The target is a DUF3263 domain-containing protein from Actinomycetes, possibly a single domain of it.

Target sequence: MTTDGLSEQDLAVLAVERDGWPGPGAKERAIRERLGITPTRYYQLLNALLDDPRALEHDPVTINRLRRLRDERRERR

Starting nanobody, numbered sequentially along the chain: DVQLVESGGGLVQPGGSLRLSCAASGFTFSILALGWFRQAPGKEREFIGAIILDFDYTFYAVSVKGRFTISRDNSKNTLYLQMNSLRPEDTAVYYCAAEELTPSSTRDEYDYWGQGTLVTVSS

All structures and outcomes here come from computed predictions, not from laboratory measurements.

## Variant 1: Tyr57Arg

Tyr57, in the binder's CDR2, rests against the target's Pro24 and Tyr43. With the swap Tyr57Arg, predicted affinity falls sharply, and the starting design remains the reference, the best design so far.

The variant cannot be placed reliably on the target, so its contacts are unknown. A long, positively charged side chain may be a poor match for this patch of proline and tyrosine rings.

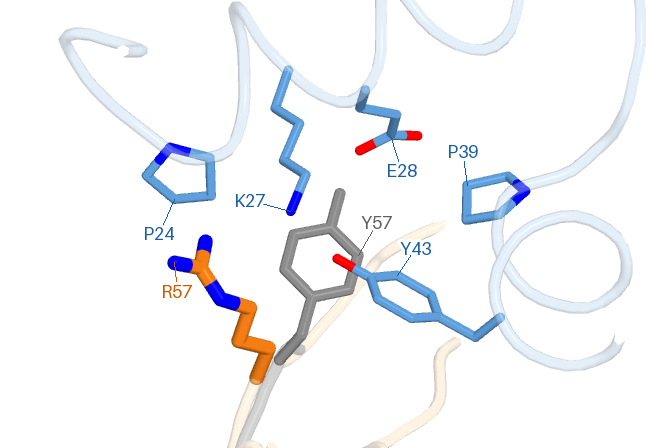
Tyr57Arg overlaid on the reference pose, with the old side chain in gray, the new one in orange, and target residues including Pro24, Glu28 and Tyr43 in blue. These views use one predicted model apiece and draw its polar contacts as dashes; the text follows the consensus of the predictions, so the two can differ.

## Variant 2: Leu32Phe

Leu32Phe enlarges a CDR1 side chain that lies against the target's Tyr43 and Gln44. The variant comes out ahead in the prediction and becomes the reference.

Phe32 keeps those partners and also reaches target Asn47, while binder Tyr57 picks up target Pro39. The broad ring probably covers this stretch of helix more fully than leucine does.

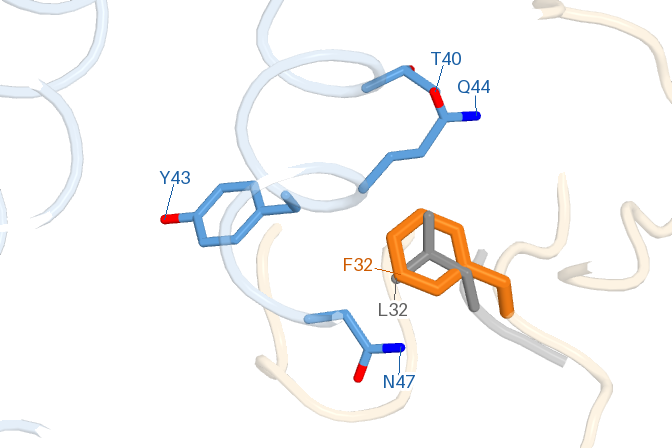
Leu32Phe beside target Thr40, Tyr43, Gln44 and Asn47.

## Variant 3: Asp54Gln

Asp54 in CDR2 sits among target arginines: it leans on Arg70 and Arg74, has a backbone hydrogen bond with Arg73, and forms salt bridges with Arg74 and Arg77. Asp54Gln removes its charge. The modelled interaction gets weaker, so aspartate stays.

Gln54 retains the Arg70 and Arg73 contacts and hydrogen-bonds to target Asn47, but the salt bridges vanish, as does a backbone hydrogen bond between binder Ile31 and target Arg77. These losses seem to outweigh both the new bond and the relief of a like-charge approach between binder Arg72 and target Arg77.

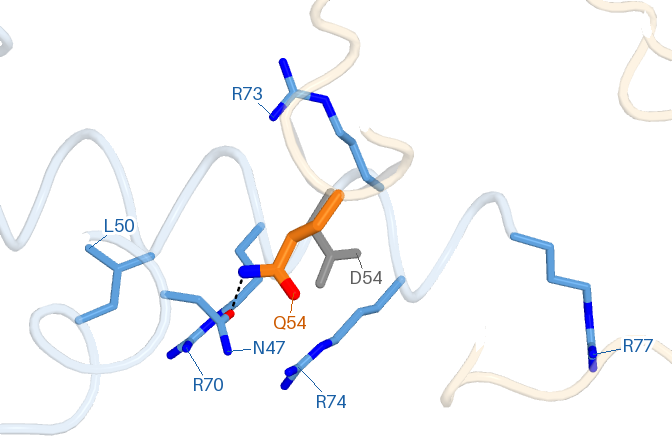
Asp54Gln with target Asn47, Arg70, Arg73, Arg74 and Arg77.

## Variant 4: Phe59Met, Thr106Gln and Asp108His

Phe59Met replaces a CDR2 ring that contacts target Pro39. In CDR3, Thr106Gln and Asp108His alter residues that graze target Arg41 and Thr40, respectively. Together the swaps are predicted to destabilize the complex, and none is kept.

Met59 contacts target Pro39 and Thr40, Gln106 has no lasting partner, and His108 brushes target Arg41 and Gln44. Losing a ring or an acidic group could matter, but the effects cannot be separated.

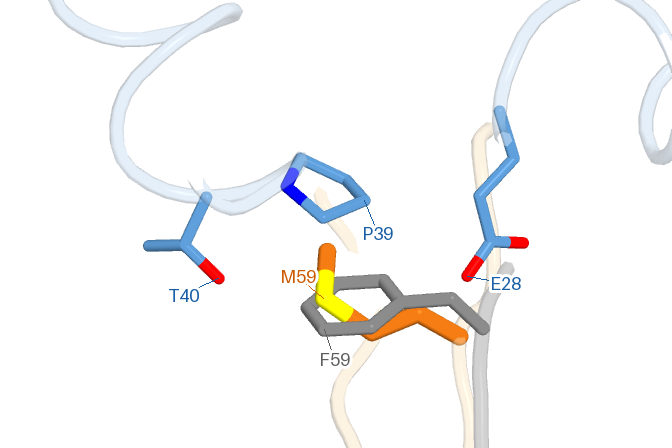
Phe59Met near target Glu28, Pro39 and Thr40.

## Variant 5: Phe29Ser, Tyr57Thr and Glu99Leu

Phe29Ser removes a CDR1 ring lying on target Arg74. Tyr57Thr shortens a CDR2 residue that now hydrogen-bonds to target Glu28 and contacts Pro39 and Tyr43. Glu99Leu replaces a CDR3 residue hydrogen-bonded to target Gln44. Predicted affinity rises, and all three swaps enter the reference.

Ser29 only skims target Arg77, Thr57 keeps the Tyr43 contact, and Leu99 lightly touches target Thr40 and Gln44. These sparser contacts do not explain the gain, and no single swap can be credited.

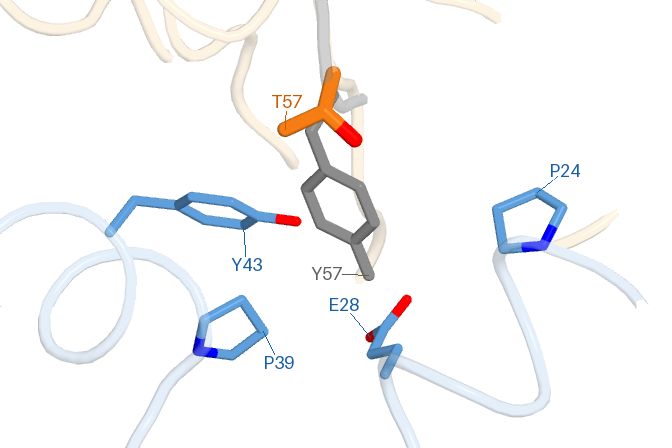
Tyr57Thr with target Pro24, Glu28, Pro39 and Tyr43.

## Variant 6: Phe32Leu

Phe32Leu restores the original CDR1 residue where the ring meets the target's Tyr43, Gln44 and Asn47. This variant comes out behind in the prediction, so Phe32 stays.

Leu32 holds on to Gln44 alone, which supports the idea that the ring is valuable for its reach along the helix.

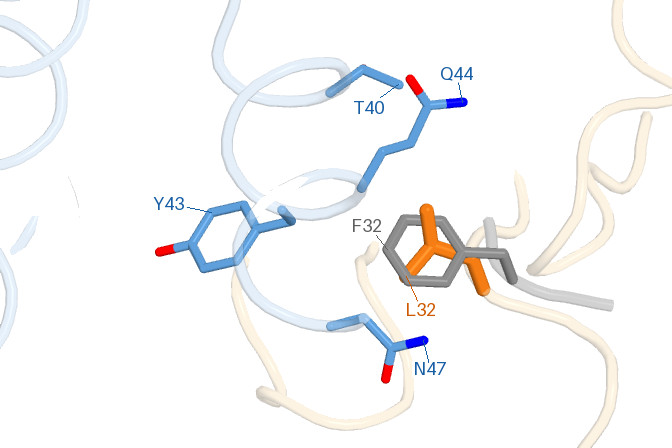
Phe32Leu facing target Thr40, Tyr43, Gln44 and Asn47.

## Variant 7: Leu99His

Leu99 in CDR3 makes only glancing contact with target Thr40 and Gln44. The swap Leu99His is predicted to be tolerated, with no clear change, and the reference keeps leucine.

His99 hydrogen-bonds to target Gln44, and binder Asp108 settles against target Thr40. A new hydrogen bond may bring little net benefit when its partners must give up bonds to water.

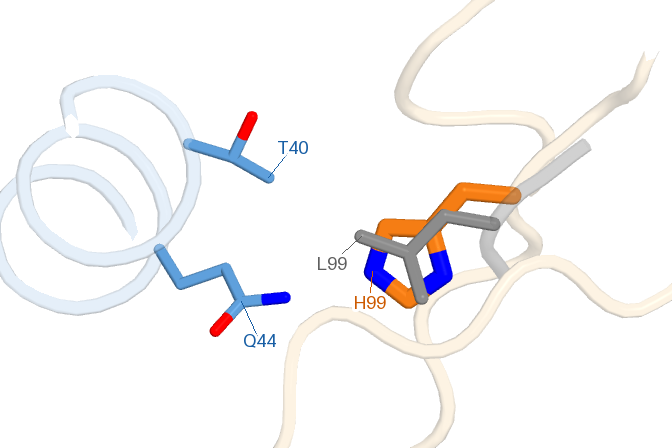
Leu99His next to target Thr40 and Gln44.

## Variant 8: Glu100Lys

Glu100Lys reverses the charge of a CDR3 residue that has no persistent contact with the target. The modelled interaction gets stronger, making this variant the reference.

Lys100 does not engage the target either, but binder Asp108 gains a hydrogen bond to target Thr38. An indirect effect on loop shape or charge balance is plausible, though the contacts do not establish the cause.

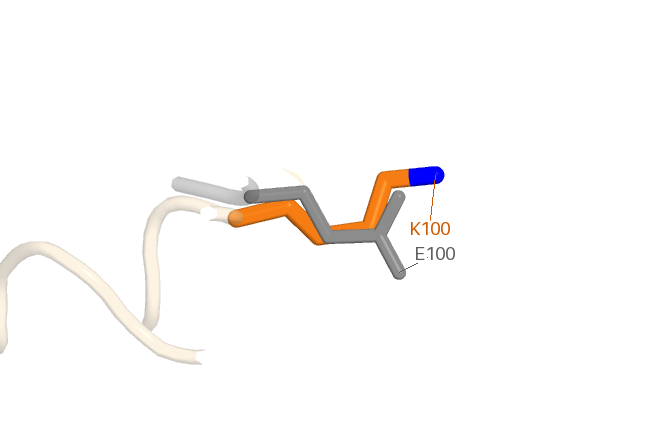
Glu100Lys, with no target residue near enough to be drawn.

## Variant 9: Ile31Gly, Asp56Ile and Leu101Ile

Ile31Gly changes a CDR1 residue that has a backbone hydrogen bond with target Arg77. Asp56Ile replaces a CDR2 residue resting on target Arg73, and Leu101Ile reshapes a CDR3 residue that brushes target Asn47 and Arg74. The combination is predicted to be highly damaging and is dropped.

No dependable binding arrangement emerges. Glycine might loosen CDR1, or losing an acid beside an arginine might be costly, but the variant isolates none of its swaps.

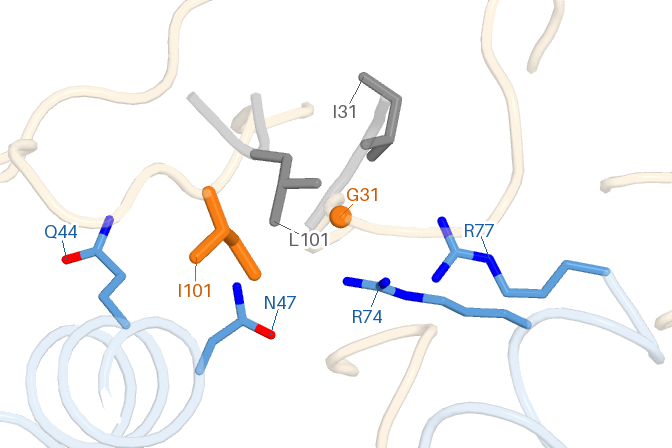
Leu101Ile and Ile31Gly overlaid on the reference pose, with target Gln44, Asn47, Arg74 and Arg77.

## Variant 10: Phe55Leu

Phe55 in CDR2 nestles against the target's Tyr43, Leu46, Asn47 and Leu50. Phe55Leu keeps the position hydrophobic while making it smaller. Predicted affinity drops steeply, and the reference is unchanged.

The modelled placement is too uncertain to read new contacts from. Hydrophobicity alone seems insufficient on this largely nonpolar patch, which probably needs the ring's size and flat shape.

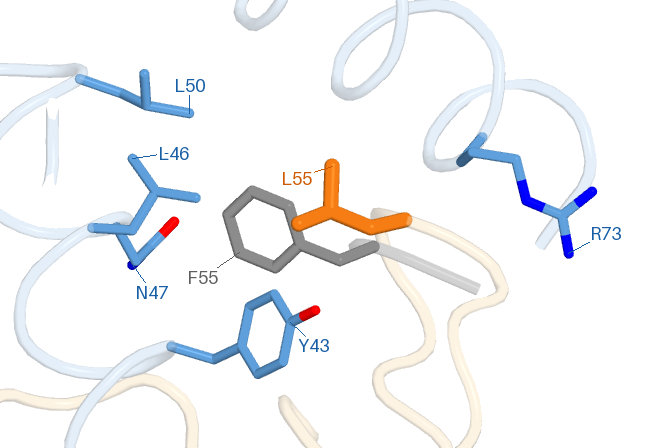
Phe55Leu with target Tyr43, Leu46, Asn47 and Leu50.

## Variant 11: Asp54Tyr

Asp54Tyr puts a neutral ring in place of the CDR2 acid that pairs with target Arg74 and Arg77. The variant lands far behind in the prediction and is discarded.

Tyr54 lies against target Arg70, Arg74 and Arg77, without the salt bridges or the backbone hydrogen bond to Arg73. Taken with Asp54Gln, this suggests that the site favors a compact, negatively charged side chain.

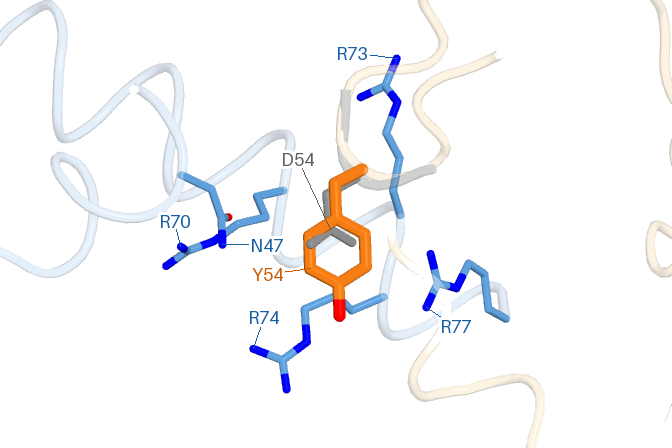
Asp54Tyr among target Arg70, Arg73, Arg74 and Arg77.

## Variant 12: Phe32Leu alongside Lys100

Phe32Leu again removes the CDR1 ring from target Tyr43, Gln44 and Asn47, now in a reference carrying Lys100. The swap is predicted to destabilize the complex severely and is not kept.

Leu32 once more contacts only Gln44. Binder Leu101 comes to rest on target Asn47, but binder Phe55 loses that residue and the bond from binder Asp108 to target Thr38 disappears. These knock-on losses may explain why the same swap costs more in this background.

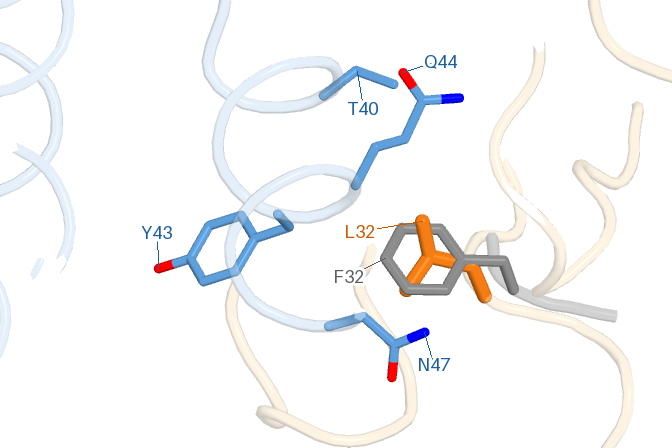
Phe32Leu shown with target Thr40, Tyr43, Gln44 and Asn47.

## Variant 13: Ile52Leu

Ile52 in CDR2 presses on target Tyr43, and Ile52Leu moves the branch point of its side chain. The modelled interaction becomes much weaker, so isoleucine is retained.

Leu52 still meets Tyr43, while binder Phe59 loses contact with target Thr40. So small a change hardly explains the size of the drop, although isoleucine's shape may help position its neighbors.

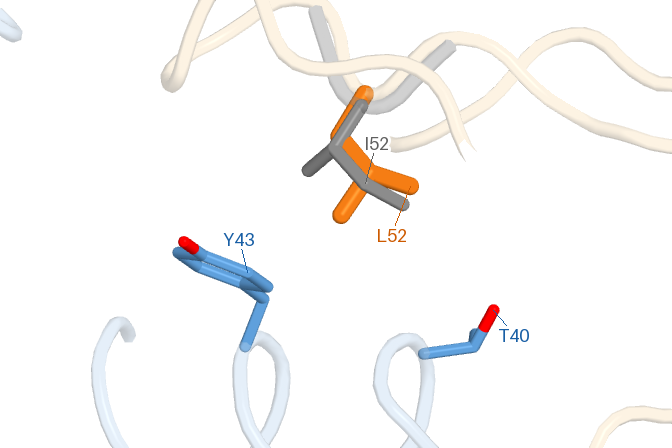
Ile52Leu beside target Thr40 and Tyr43.

## Variant 14: Ser29Thr, Ile52Val and Leu99Gln

Ser29Thr enlarges the CDR1 residue skimming target Arg77, and Ile52Val trims a CDR2 contact with target Tyr43. Leu99Gln adds polarity where CDR3 grazes target Thr40 and Gln44. Predicted affinity falls, and the reference stands.

Thr29 still skims Arg77, Val52 stays on Tyr43, and Gln99 hydrogen-bonds to Gln44. The sensitivity of position 52 makes valine a suspect, but this combination cannot prove it.

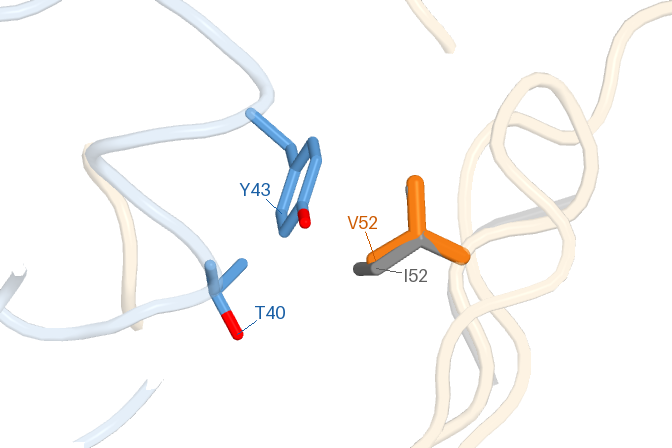
Ile52Val near target Thr40 and Tyr43.

## Variant 15: Ser29Thr

Ser29Thr now appears alone, at the fringe of CDR1's contact with target Arg77. Predicted affinity is essentially unchanged, and Ser29 stays.

Thr29 makes a backbone hydrogen bond with Arg77, to no evident benefit. The previous variant's loss therefore more likely involves Ile52Val, Leu99Gln or the combination of swaps.

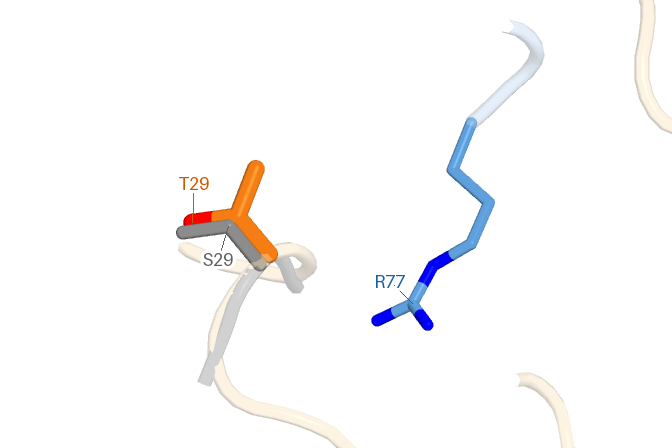
Ser29Thr next to target Arg77.

## Variant 16: Phe32Thr

Phe32Thr puts a small polar residue where the CDR1 ring spans target Tyr43, Gln44 and Asn47. The prediction places this variant far behind the reference, which keeps Phe32.

Thr32 loses Tyr43 and scarcely reaches Gln44 and Asn47. Binder Asp54 and Leu101 gain contacts with target Asn47, and binder Leu99 with Gln44, but these apparently cannot replace the ring's coverage.

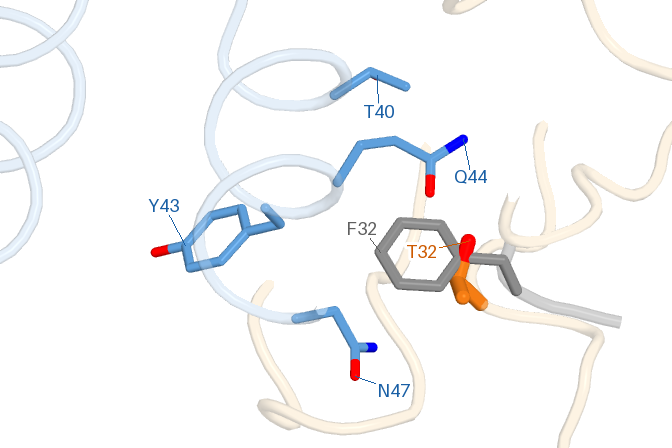
Phe32Thr facing target Thr40, Tyr43, Gln44 and Asn47.

## Variant 17: Phe55His

Phe55His places a smaller, more polar ring at the CDR2 position that contacts target Tyr43, Leu46, Asn47 and Leu50. The swap is predicted to be very damaging and is rejected.

No trustworthy placement is found. Histidine is probably costly to bury against leucines, and together with Phe55Leu this points to a need for a ring that is both large and nonpolar.

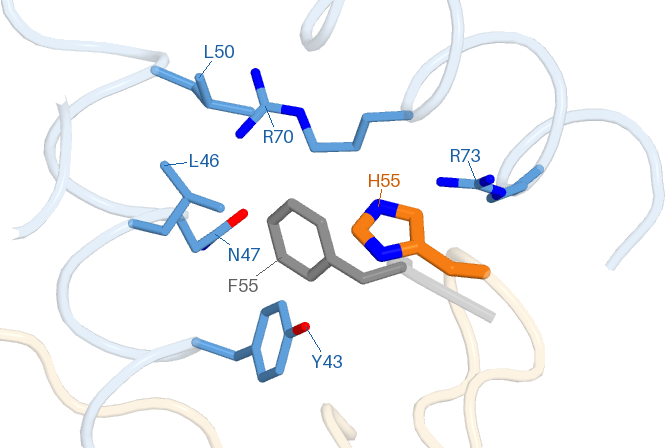
Phe55His overlaid on the reference pose, with target Tyr43, Leu46, Asn47 and Leu50.

## The resulting design

The best design overall is variant 8, which carries Phe29Ser, Leu32Phe, Tyr57Thr, Glu99Leu and Glu100Lys. It comes out far ahead of the starting nanobody in the prediction, with moderate confidence in its modelled interface.

Final sequence: DVQLVESGGGLVQPGGSLRLSCAASGFTSSIFALGWFRQAPGKEREFIGAIILDFDTTFYAVSVKGRFTISRDNSKNTLYLQMNSLRPEDTAVYYCAALKLTPSSTRDEYDYWGQGTLVTVSS

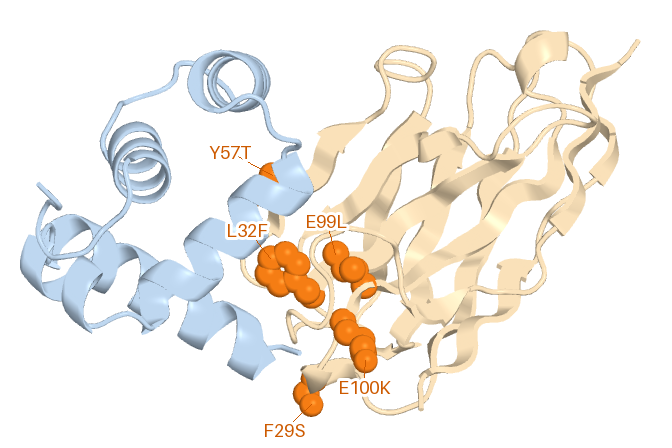
The whole final complex, with the target in pale blue, the binder in pale orange, and side chains that differ from the start as orange spheres.

## What the predictions favor

The predictions favor a binder that covers the target helix from Tyr43 to Leu50 with well-fitted nonpolar side chains: phenylalanine at binder positions 32 and 55, and isoleucine at 52. They also favor aspartate at 54, paired with the target's Arg74 and Arg77.

In the model, these anchors are flanked by binder Phe59 on target Pro39 and Thr40, a salt bridge from framework Lys65 to target Glu28, and a hydrogen bond from binder Asp108 to target Thr38. Binder Thr28 and Ile31 add backbone hydrogen bonds with target Arg77. None of these supporting residues is tested alone. Binder positions 29 and 99 allow some variation, and lysine is preferred to glutamate at 100 despite having no steady contact.

The changes predicted to weaken binding, and so best avoided, are smaller or more polar residues at 32 and 55, neutral replacements for Asp54, arginine at 57, and even the seemingly conservative leucine at 52.